The target is a YlbF family regulator from Caldilineaceae, or possibly one domain of it.

Target sequence: MTTGRQNDSRRALQLVMRHCAALQRWQLSRLYREDAHFREICRHYAICVDMQNKYARDSHTLEARRFQAQYEDLMKSLMAEVLAMVVSTETGGNSDGAQGHSRHG

Starting nanobody binder, numbered sequentially along the chain: QVQLQESGGGLVQAGGSLRLSCATSTHIRWLGPMAWFRQAPGKEREFVAVLISTTGKTDYANSVKNRFTISRDNAKNTVYLQMNSLKPEDTAVYYCAAGYDLSRATDPSNYDNWGQGTQVTVSS

Co-folded model of the target and the binder:
């Protein structure tokens, strides 16, 4: 189980960065320093990775496979939110923002 | 690590209603189990209700079925417990809890994040 320790915080960002293009890594690092909501997304993503791995190791029941799939779906949703945040910062508000949100919670 | 804060407790006469709220510190929709537990004086903490956000599934202790309803408001990141037809036996401190493991949702040992509790007192 991940914690709020400094090593866990670096791991959370690194897990998110593995699924993004190299050019986005600078933007992700900046968001991580400056945006508390983004840090929360990364932390939740890391928790989802841990839970998906837990249920994958125990996947001989239908229930475990269902839970694994649910965490996988959440990971996809969190990554989509990450990418929307990156696009929003890249455009500086000139974009229509068709798939992203203009608000951060 | 998620901070939880209960509110809405108080004194109510038997047969009355109360609505408890549990605010979370996260703006991200919580997909692990969120639950209410209660502890009467001199007793162990007992399960009351749980909601699994990803499926919307709920479960209740037998003693509160058909009287209590757990729900959430994603716009406010808040979980509620609507308590109707209250009985003196419902008198307790009510705790909100949040966990990550979907498979043991009614077990209090499966929860790492707890609120401070809110007192509910039901007078006869």

All structures and outcomes here are computed rather than measured, so experiments could show different effects on binding.

## Design 1: position 27

Problem: The binder's His27, in the CDR1 loop, only grazes target His37. What does phenylalanine in its place do?

Solution: Predicted affinity is about the same, and the starting design remains the baseline. Phe27 rests against target His37, while the binder's Thr26 gains contact with target His44, and its Trp30 with target His37 and Ile41. The added contacts bring no clear benefit.

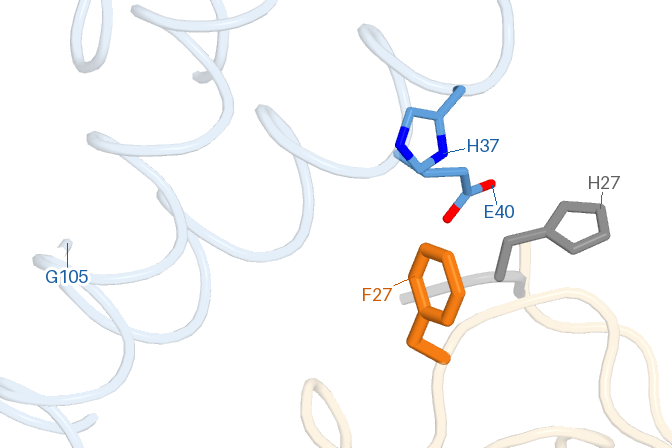
Phenylalanine in place of His27 near target His37 and Glu40, with the old side chain gray, the new one orange and target residues blue. Dashes in these pictures mark polar contacts in a single prediction; the text counts only contacts that most of the models share.

## Design 2: position 103

Problem: In CDR3, the binder's Ser103 lies against target Phe67. How does valine fare there?

Solution: The design ranks lower and is set aside. It has no reliable modelled pose, so any reason is tentative, but a branched side chain may be too bulky beside the target's aromatic ring.

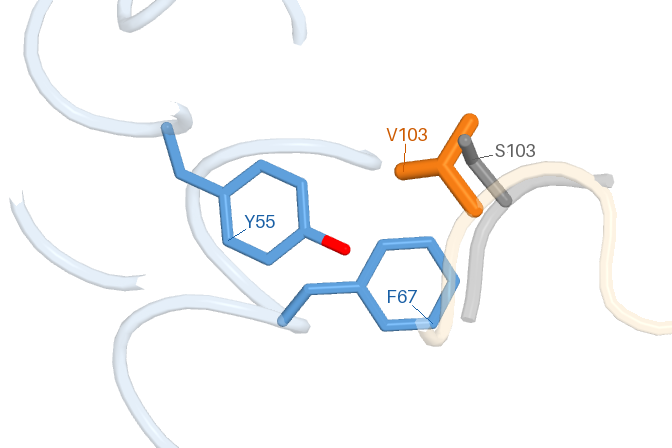
Valine in place of Ser103, with target Tyr55 and Phe67.

## Design 3: position 32

Problem: Gly32 in the binder's CDR1 makes no lasting contact with the target. What follows from proline in its place?

Solution: Predicted affinity is higher, and this becomes the baseline. Pro32 sits against target Leu74. The binder's Trp30 also gains contact with target His37 and Ile41, and its Ser103 with target Tyr55. Proline probably helps by stiffening a flexible loop while offering a nonpolar ring to the leucine.

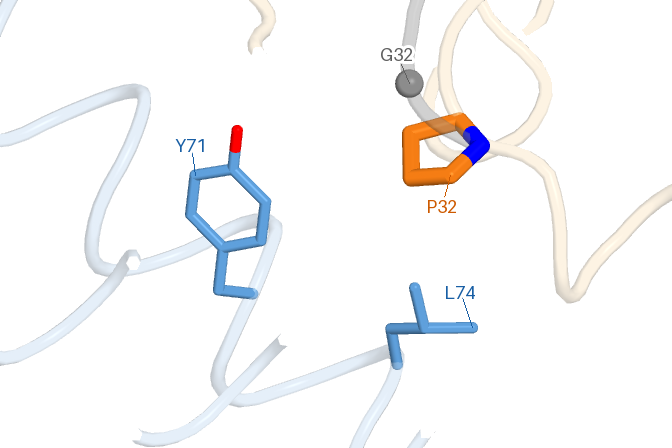
Proline in place of Gly32, with target Tyr71 and Leu74.

## Design 4: position 34

Problem: What happens with leucine in place of the binder's Met34, a CDR1 residue with no steady hold on the target?

Solution: The ranking hardly moves, so the baseline keeps methionine. Leu34 also stays clear of the target, and the two similarly sized nonpolar side chains seem interchangeable here.

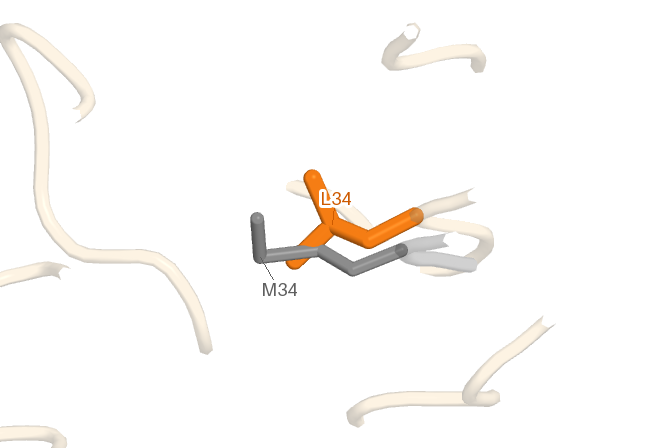
Leucine in place of Met34, with no target residue close enough to draw.

## Design 5: positions 101 and 102

Problem: In the binder's CDR3, Asp101 touches target Met51, forms a salt bridge with target Lys54 and hydrogen bonds to target Tyr55. Its neighbor Leu102 lies against target Phe67, Gln70 and Tyr71, with a backbone hydrogen bond to the last. What about asparagine in place of Asp101 and phenylalanine in place of Leu102?

Solution: Predicted affinity is far lower, and neither change is kept. The complex cannot be modelled with confidence. Neutral asparagine cannot form the salt bridge, a plausible cost, but the larger ring at 102 could also contribute.

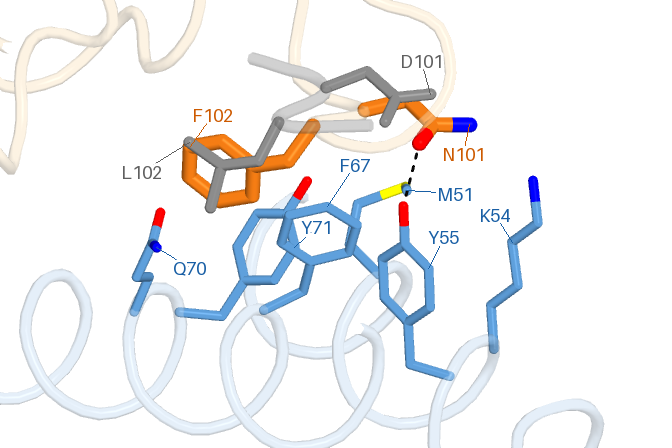
Asparagine in place of Asp101 and phenylalanine in place of Leu102, with target Lys54, Tyr55, Phe67 and Tyr71.

## Design 6: positions 30, 55 and 102

Problem: The binder's Trp30 covers target His37, Ile41, His44 and Leu78, its Thr55 in CDR2 touches target Gln70, and its Leu102 meets target Phe67, Gln70 and Tyr71. How does it fare with histidine in place of Trp30, lysine in place of Thr55 and phenylalanine in place of Leu102?

Solution: It ranks lower, leaving the baseline as it is. His30 makes a backbone hydrogen bond to target His44 and touches target Leu78 and Glu81, but gives up His37 and Ile41. Lys55 only brushes target Asp73, and the binder's Tyr100 no longer rests on target His44. Phe102 retains leucine's contacts, so thinner packing elsewhere may be the cause, though no change is isolated.

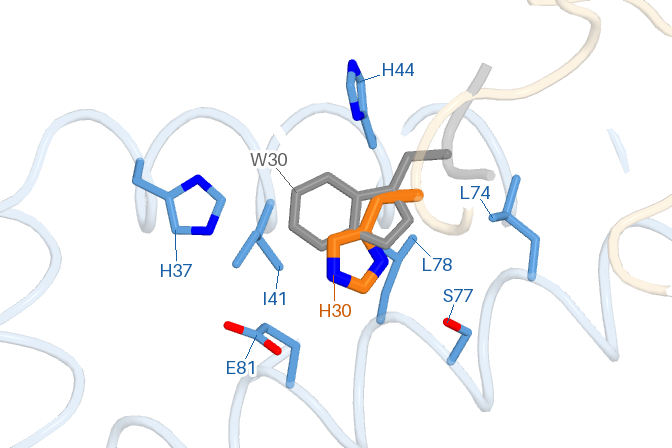
Histidine in place of Trp30, with target His37, Ile41, His44, Leu78 and Glu81.

## Design 7: positions 30, 55 and 100

Problem: The binder's Tyr100, in CDR3, lies against target His44 and Ile47, hydrogen bonds to target Arg43 and makes a backbone hydrogen bond to target Tyr71. What results from glutamate in its place, with serine in place of Trp30 (on target Ile41 and its neighbors) and valine in place of Thr55 (on target Gln70)?

Solution: This design ranks far lower and is dropped. No dependable pose emerges. Removing both aromatic rings probably strips away much of the nonpolar packing, although the individual effects cannot be separated.

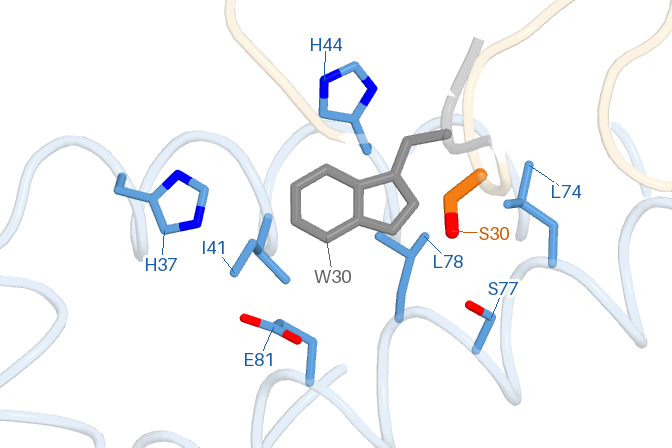
Serine in place of Trp30, laid onto the earlier design's pose, with target Ile41, His44 and Leu78.

## Design 8: position 102

Problem: The binder's Leu102 meets target Phe67, Gln70 and Tyr71, bonding to that tyrosine through its backbone. What does proline in its place do?

Solution: Predicted affinity is much lower, so leucine stays. The binder's placement becomes uncertain. Proline lacks a backbone NH, restricts the loop's shape and has less reach than leucine, any of which could disrupt the fit at target Tyr71.

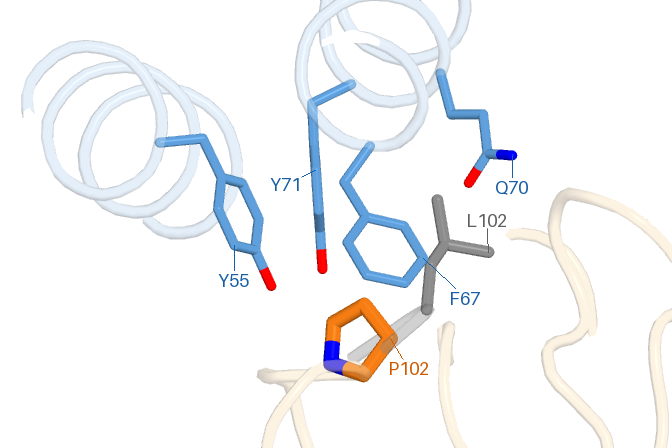
Proline in place of Leu102, with target Phe67, Gln70 and Tyr71.

## Design 9: positions 33 and 34

Problem: Neither Pro33 nor Met34 in the binder's CDR1 steadily touches the target. What is the effect of leucine in place of each?

Solution: The design ranks higher, and both changes enter the baseline. Neither leucine engages the target, so contacts do not explain the gain. Since Leu34 alone made little difference, Leu33 or the pairing likely matters, perhaps by adjusting the loop's shape.

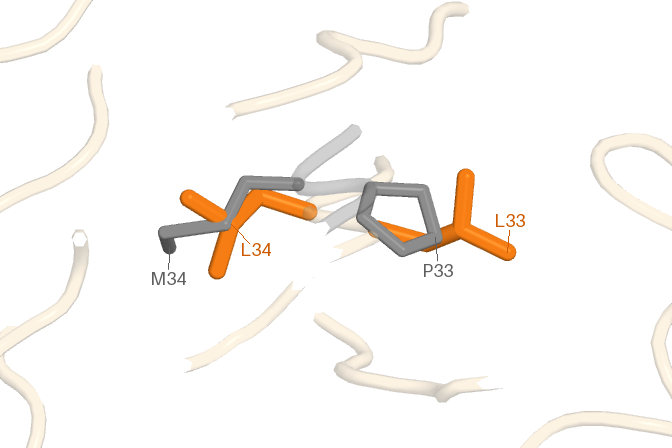
Leucines in place of Pro33 and Met34, with no target residue near enough to show.

## Design 10: positions 31, 54 and 102

Problem: The binder's Leu31 skims target His44, its Thr54 in CDR2 hydrogen bonds to target Gln70 and touches target Leu74, and its Leu102 meets target Phe67, Gln70 and Tyr71. What about tyrosine in place of Leu31, glutamate in place of Thr54 and methionine in place of Leu102?

Solution: Predicted affinity is lower, and the baseline stands. Tyr31 settles against target His44 and Met102 preserves leucine's contacts. The binder's Trp30 adds a backbone hydrogen bond to target His44, and its Pro32 reaches target Tyr71. However, Glu54 loses threonine's hydrogen bond and sits beside target Asp73, where repulsion between negative charges may outweigh those additions.

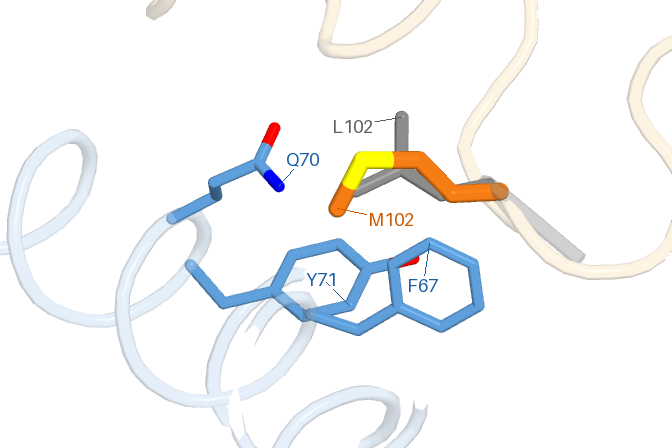
Methionine in place of Leu102, with target Phe67, Gln70 and Tyr71.

## Design 11: position 28

Problem: Ile28 in the binder's CDR1 has no persistent target contact. How does threonine in its place compare?

Solution: The two rank about level, and the baseline keeps isoleucine. Thr28 makes no steady contact either, which may be why its added polarity matters little.

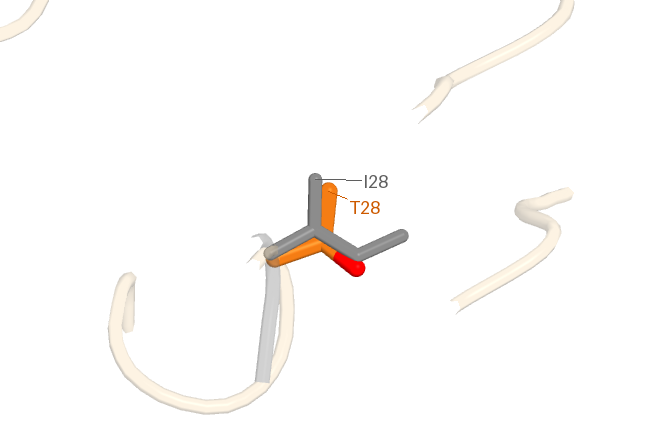
Threonine in place of Ile28, with no target residue within drawing range.

## Design 12: positions 101 and 102

Problem: The binder's Asp101 still engages target Met51, Lys54 and Tyr55, and its Leu102 target Phe67, Gln70 and Tyr71. With Leu33 and Leu34 now in the binder, what do asparagine in place of Asp101 and phenylalanine in place of Leu102 do?

Solution: The design ranks lower, a smaller drop than before, and is not kept. This time the contacts can be read: Phe102 retains leucine's partners, and Asn101 keeps target Met51 and Tyr55. The salt bridge to target Lys54 is gone, making the lost charge the likeliest cause, though a cost from phenylalanine remains possible.

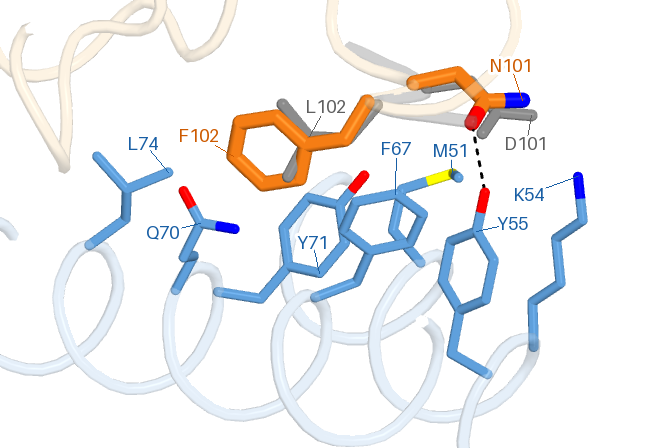
Asparagine in place of Asp101 and phenylalanine in place of Leu102, with target Met51, Lys54, Tyr55 and Tyr71.

## Design 13: positions 30, 31 and 103

Problem: The binder's Trp30 now spans target Ile41, His44, Leu78 and Glu81, while its Leu31 grazes target His44. Its Ser103 lies against target Tyr55 and Phe67, hydrogen bonding to the tyrosine through both backbone and side chain. What follows from tyrosine in place of Trp30, alanine in place of Leu31 and isoleucine in place of Ser103?

Solution: Predicted affinity is far lower, and all three are discarded. There is no trustworthy pose to inspect. Isoleucine may crowd position 103, as suspected for valine, and the smaller CDR1 side chains may weaken packing.

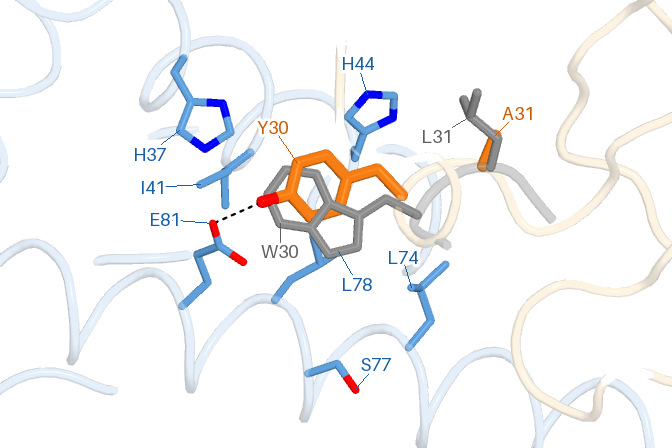
Tyrosine in place of Trp30 and alanine in place of Leu31, with target Ile41, His44 and Leu78.

## Design 14: positions 28, 53 and 103

Problem: The binder's Ile28 and its CDR2 residue Ser53 lack steady target contacts, whereas its Ser103 engages target Tyr55 and Phe67. What happens with threonine in place of both Ile28 and Ser53, and glycine in place of Ser103?

Solution: The result ranks higher and becomes the baseline. Neither threonine engages the target, and Gly103 keeps only the backbone hydrogen bond to target Tyr55. The binder's Asp101 now also packs against that tyrosine, while its Thr54 loses target Leu74. Glycine may let CDR3 settle closer. Thr28 alone was neutral, but Thr53 could share the credit.

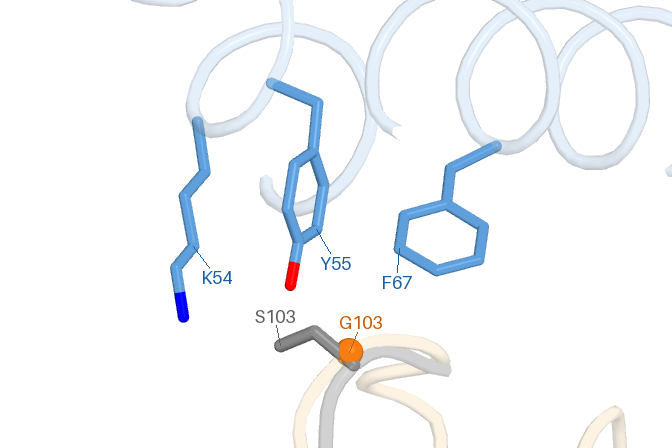
Glycine in place of Ser103, with target Lys54, Tyr55 and Phe67.

## Design 15: position 55

Problem: The binder's Thr55 rests on target Gln70. What does valine in its place do?

Solution: Predicted affinity is essentially unchanged, and threonine stays. The similarly shaped Val55 makes the same contact, suggesting that the hydroxyl is dispensable. This also points to the lost aromatic rings as the main cost in design 7.

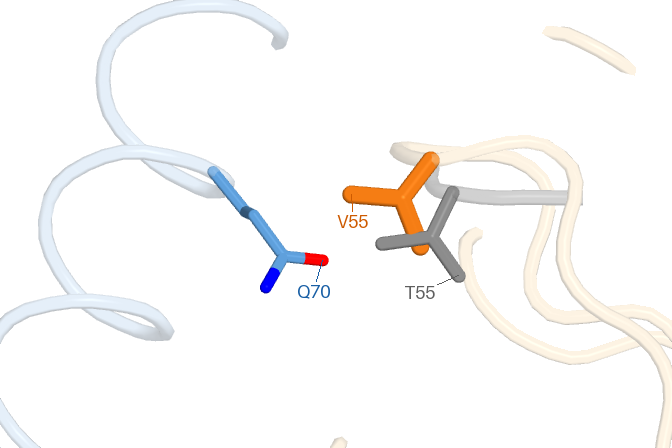
Valine in place of Thr55, with target Gln70.

## Design 16: positions 30, 100 and 103

Problem: The binder's Trp30 covers target Ile41, His44, Leu74, Leu78 and Glu81. Its Tyr100 engages target His44, Ile47 and Tyr71, and its Gly103 bonds to target Tyr55. How do serine in place of Trp30, aspartate in place of Tyr100 and serine in place of Gly103 fare?

Solution: The design ranks far lower, so the baseline holds. Its pose is unresolved. Earlier baselines tolerated Ser103, so replacing both aromatic rings with small polar groups is the more likely cause.

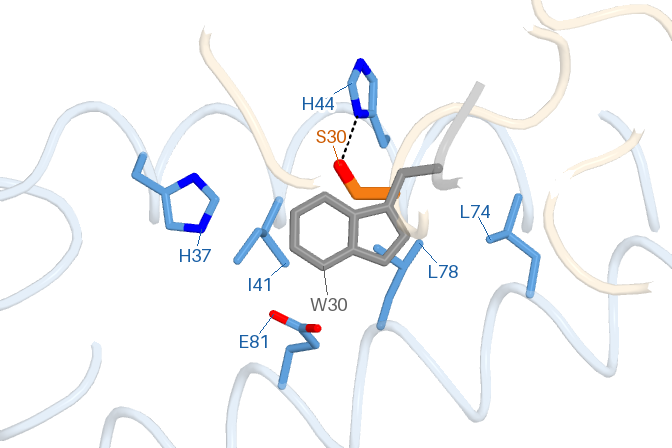
Serine in place of Trp30, with target Ile41, His44, Leu74, Leu78 and Glu81.

## Design 17: positions 102 and 103

Problem: The binder's Leu102 meets target Phe67, Gln70 and Tyr71, and its Gly103 makes a backbone hydrogen bond to target Tyr55. What about isoleucine in place of Leu102 and valine in place of Gly103?

Solution: Predicted affinity is much lower, and neither change is adopted. Ile102 keeps leucine's contacts. Val103 presses against target Tyr55 and Phe67 but loses the hydrogen bond. That fits the earlier results with branched residues at 103, though isoleucine may add strain of its own.

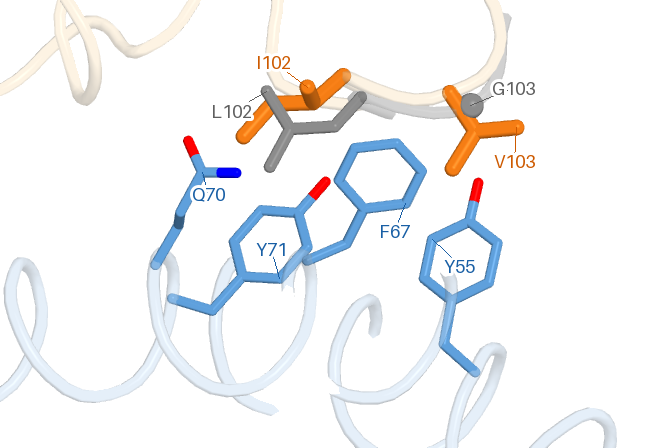
Isoleucine in place of Leu102 and valine in place of Gly103, with target Tyr55, Phe67, Gln70 and Tyr71.

## What the target wants

Design 14 is the best overall, ranking far higher than the start, with a confidently predicted interface. It carries Thr28, Pro32, Leu33, Leu34, Thr53 and Gly103.

Final sequence: QVQLQESGGGLVQAGGSLRLSCATSTHTRWLPLLAWFRQAPGKEREFVAVLITTTGKTDYANSVKNRFTISRDNAKNTVYLQMNSLKPEDTAVYYCAAGYDLGRATDPSNYDNWGQGTQVTVSS

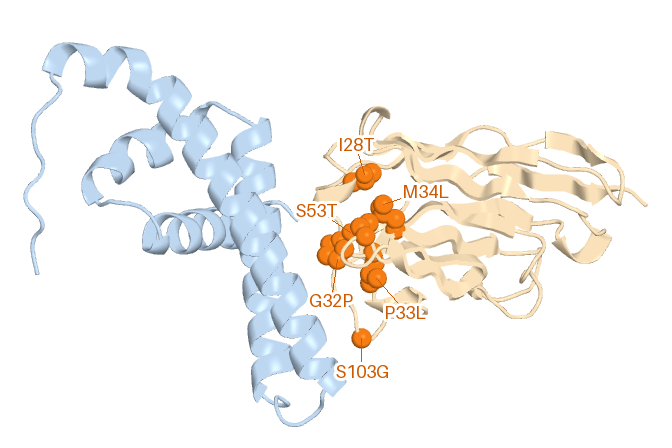
The whole final complex, with the target pale blue, the binder pale orange and side chains that differ from the start as orange spheres.

The predictions favor a binder that lays large rings on the target's helical surface: Trp30 across target Ile41, His44, Leu74, Leu78 and Glu81, and Tyr100 against target His44 and Ile47. They also favor a negative charge at binder position 101 for target Lys54, and leucine at 102 for target Phe67 and Tyr71. Support for these choices comes mostly from combined changes.

Around that core, the preferred binder has a rigid proline at 32 against target Leu74, leucines at 33 and 34, and a hydrogen-bonding threonine at 54 for target Gln70. Position 103 appears to need glycine or serine, with its backbone free to bond to target Tyr55. Positions 27, 28 and 55 tolerate the single changes tried.

The predictions argue against proline at binder position 102, branched side chains at 103 and, less directly, smaller residues at 30 and 100, a neutral residue at 101 or a negative charge near target Asp73.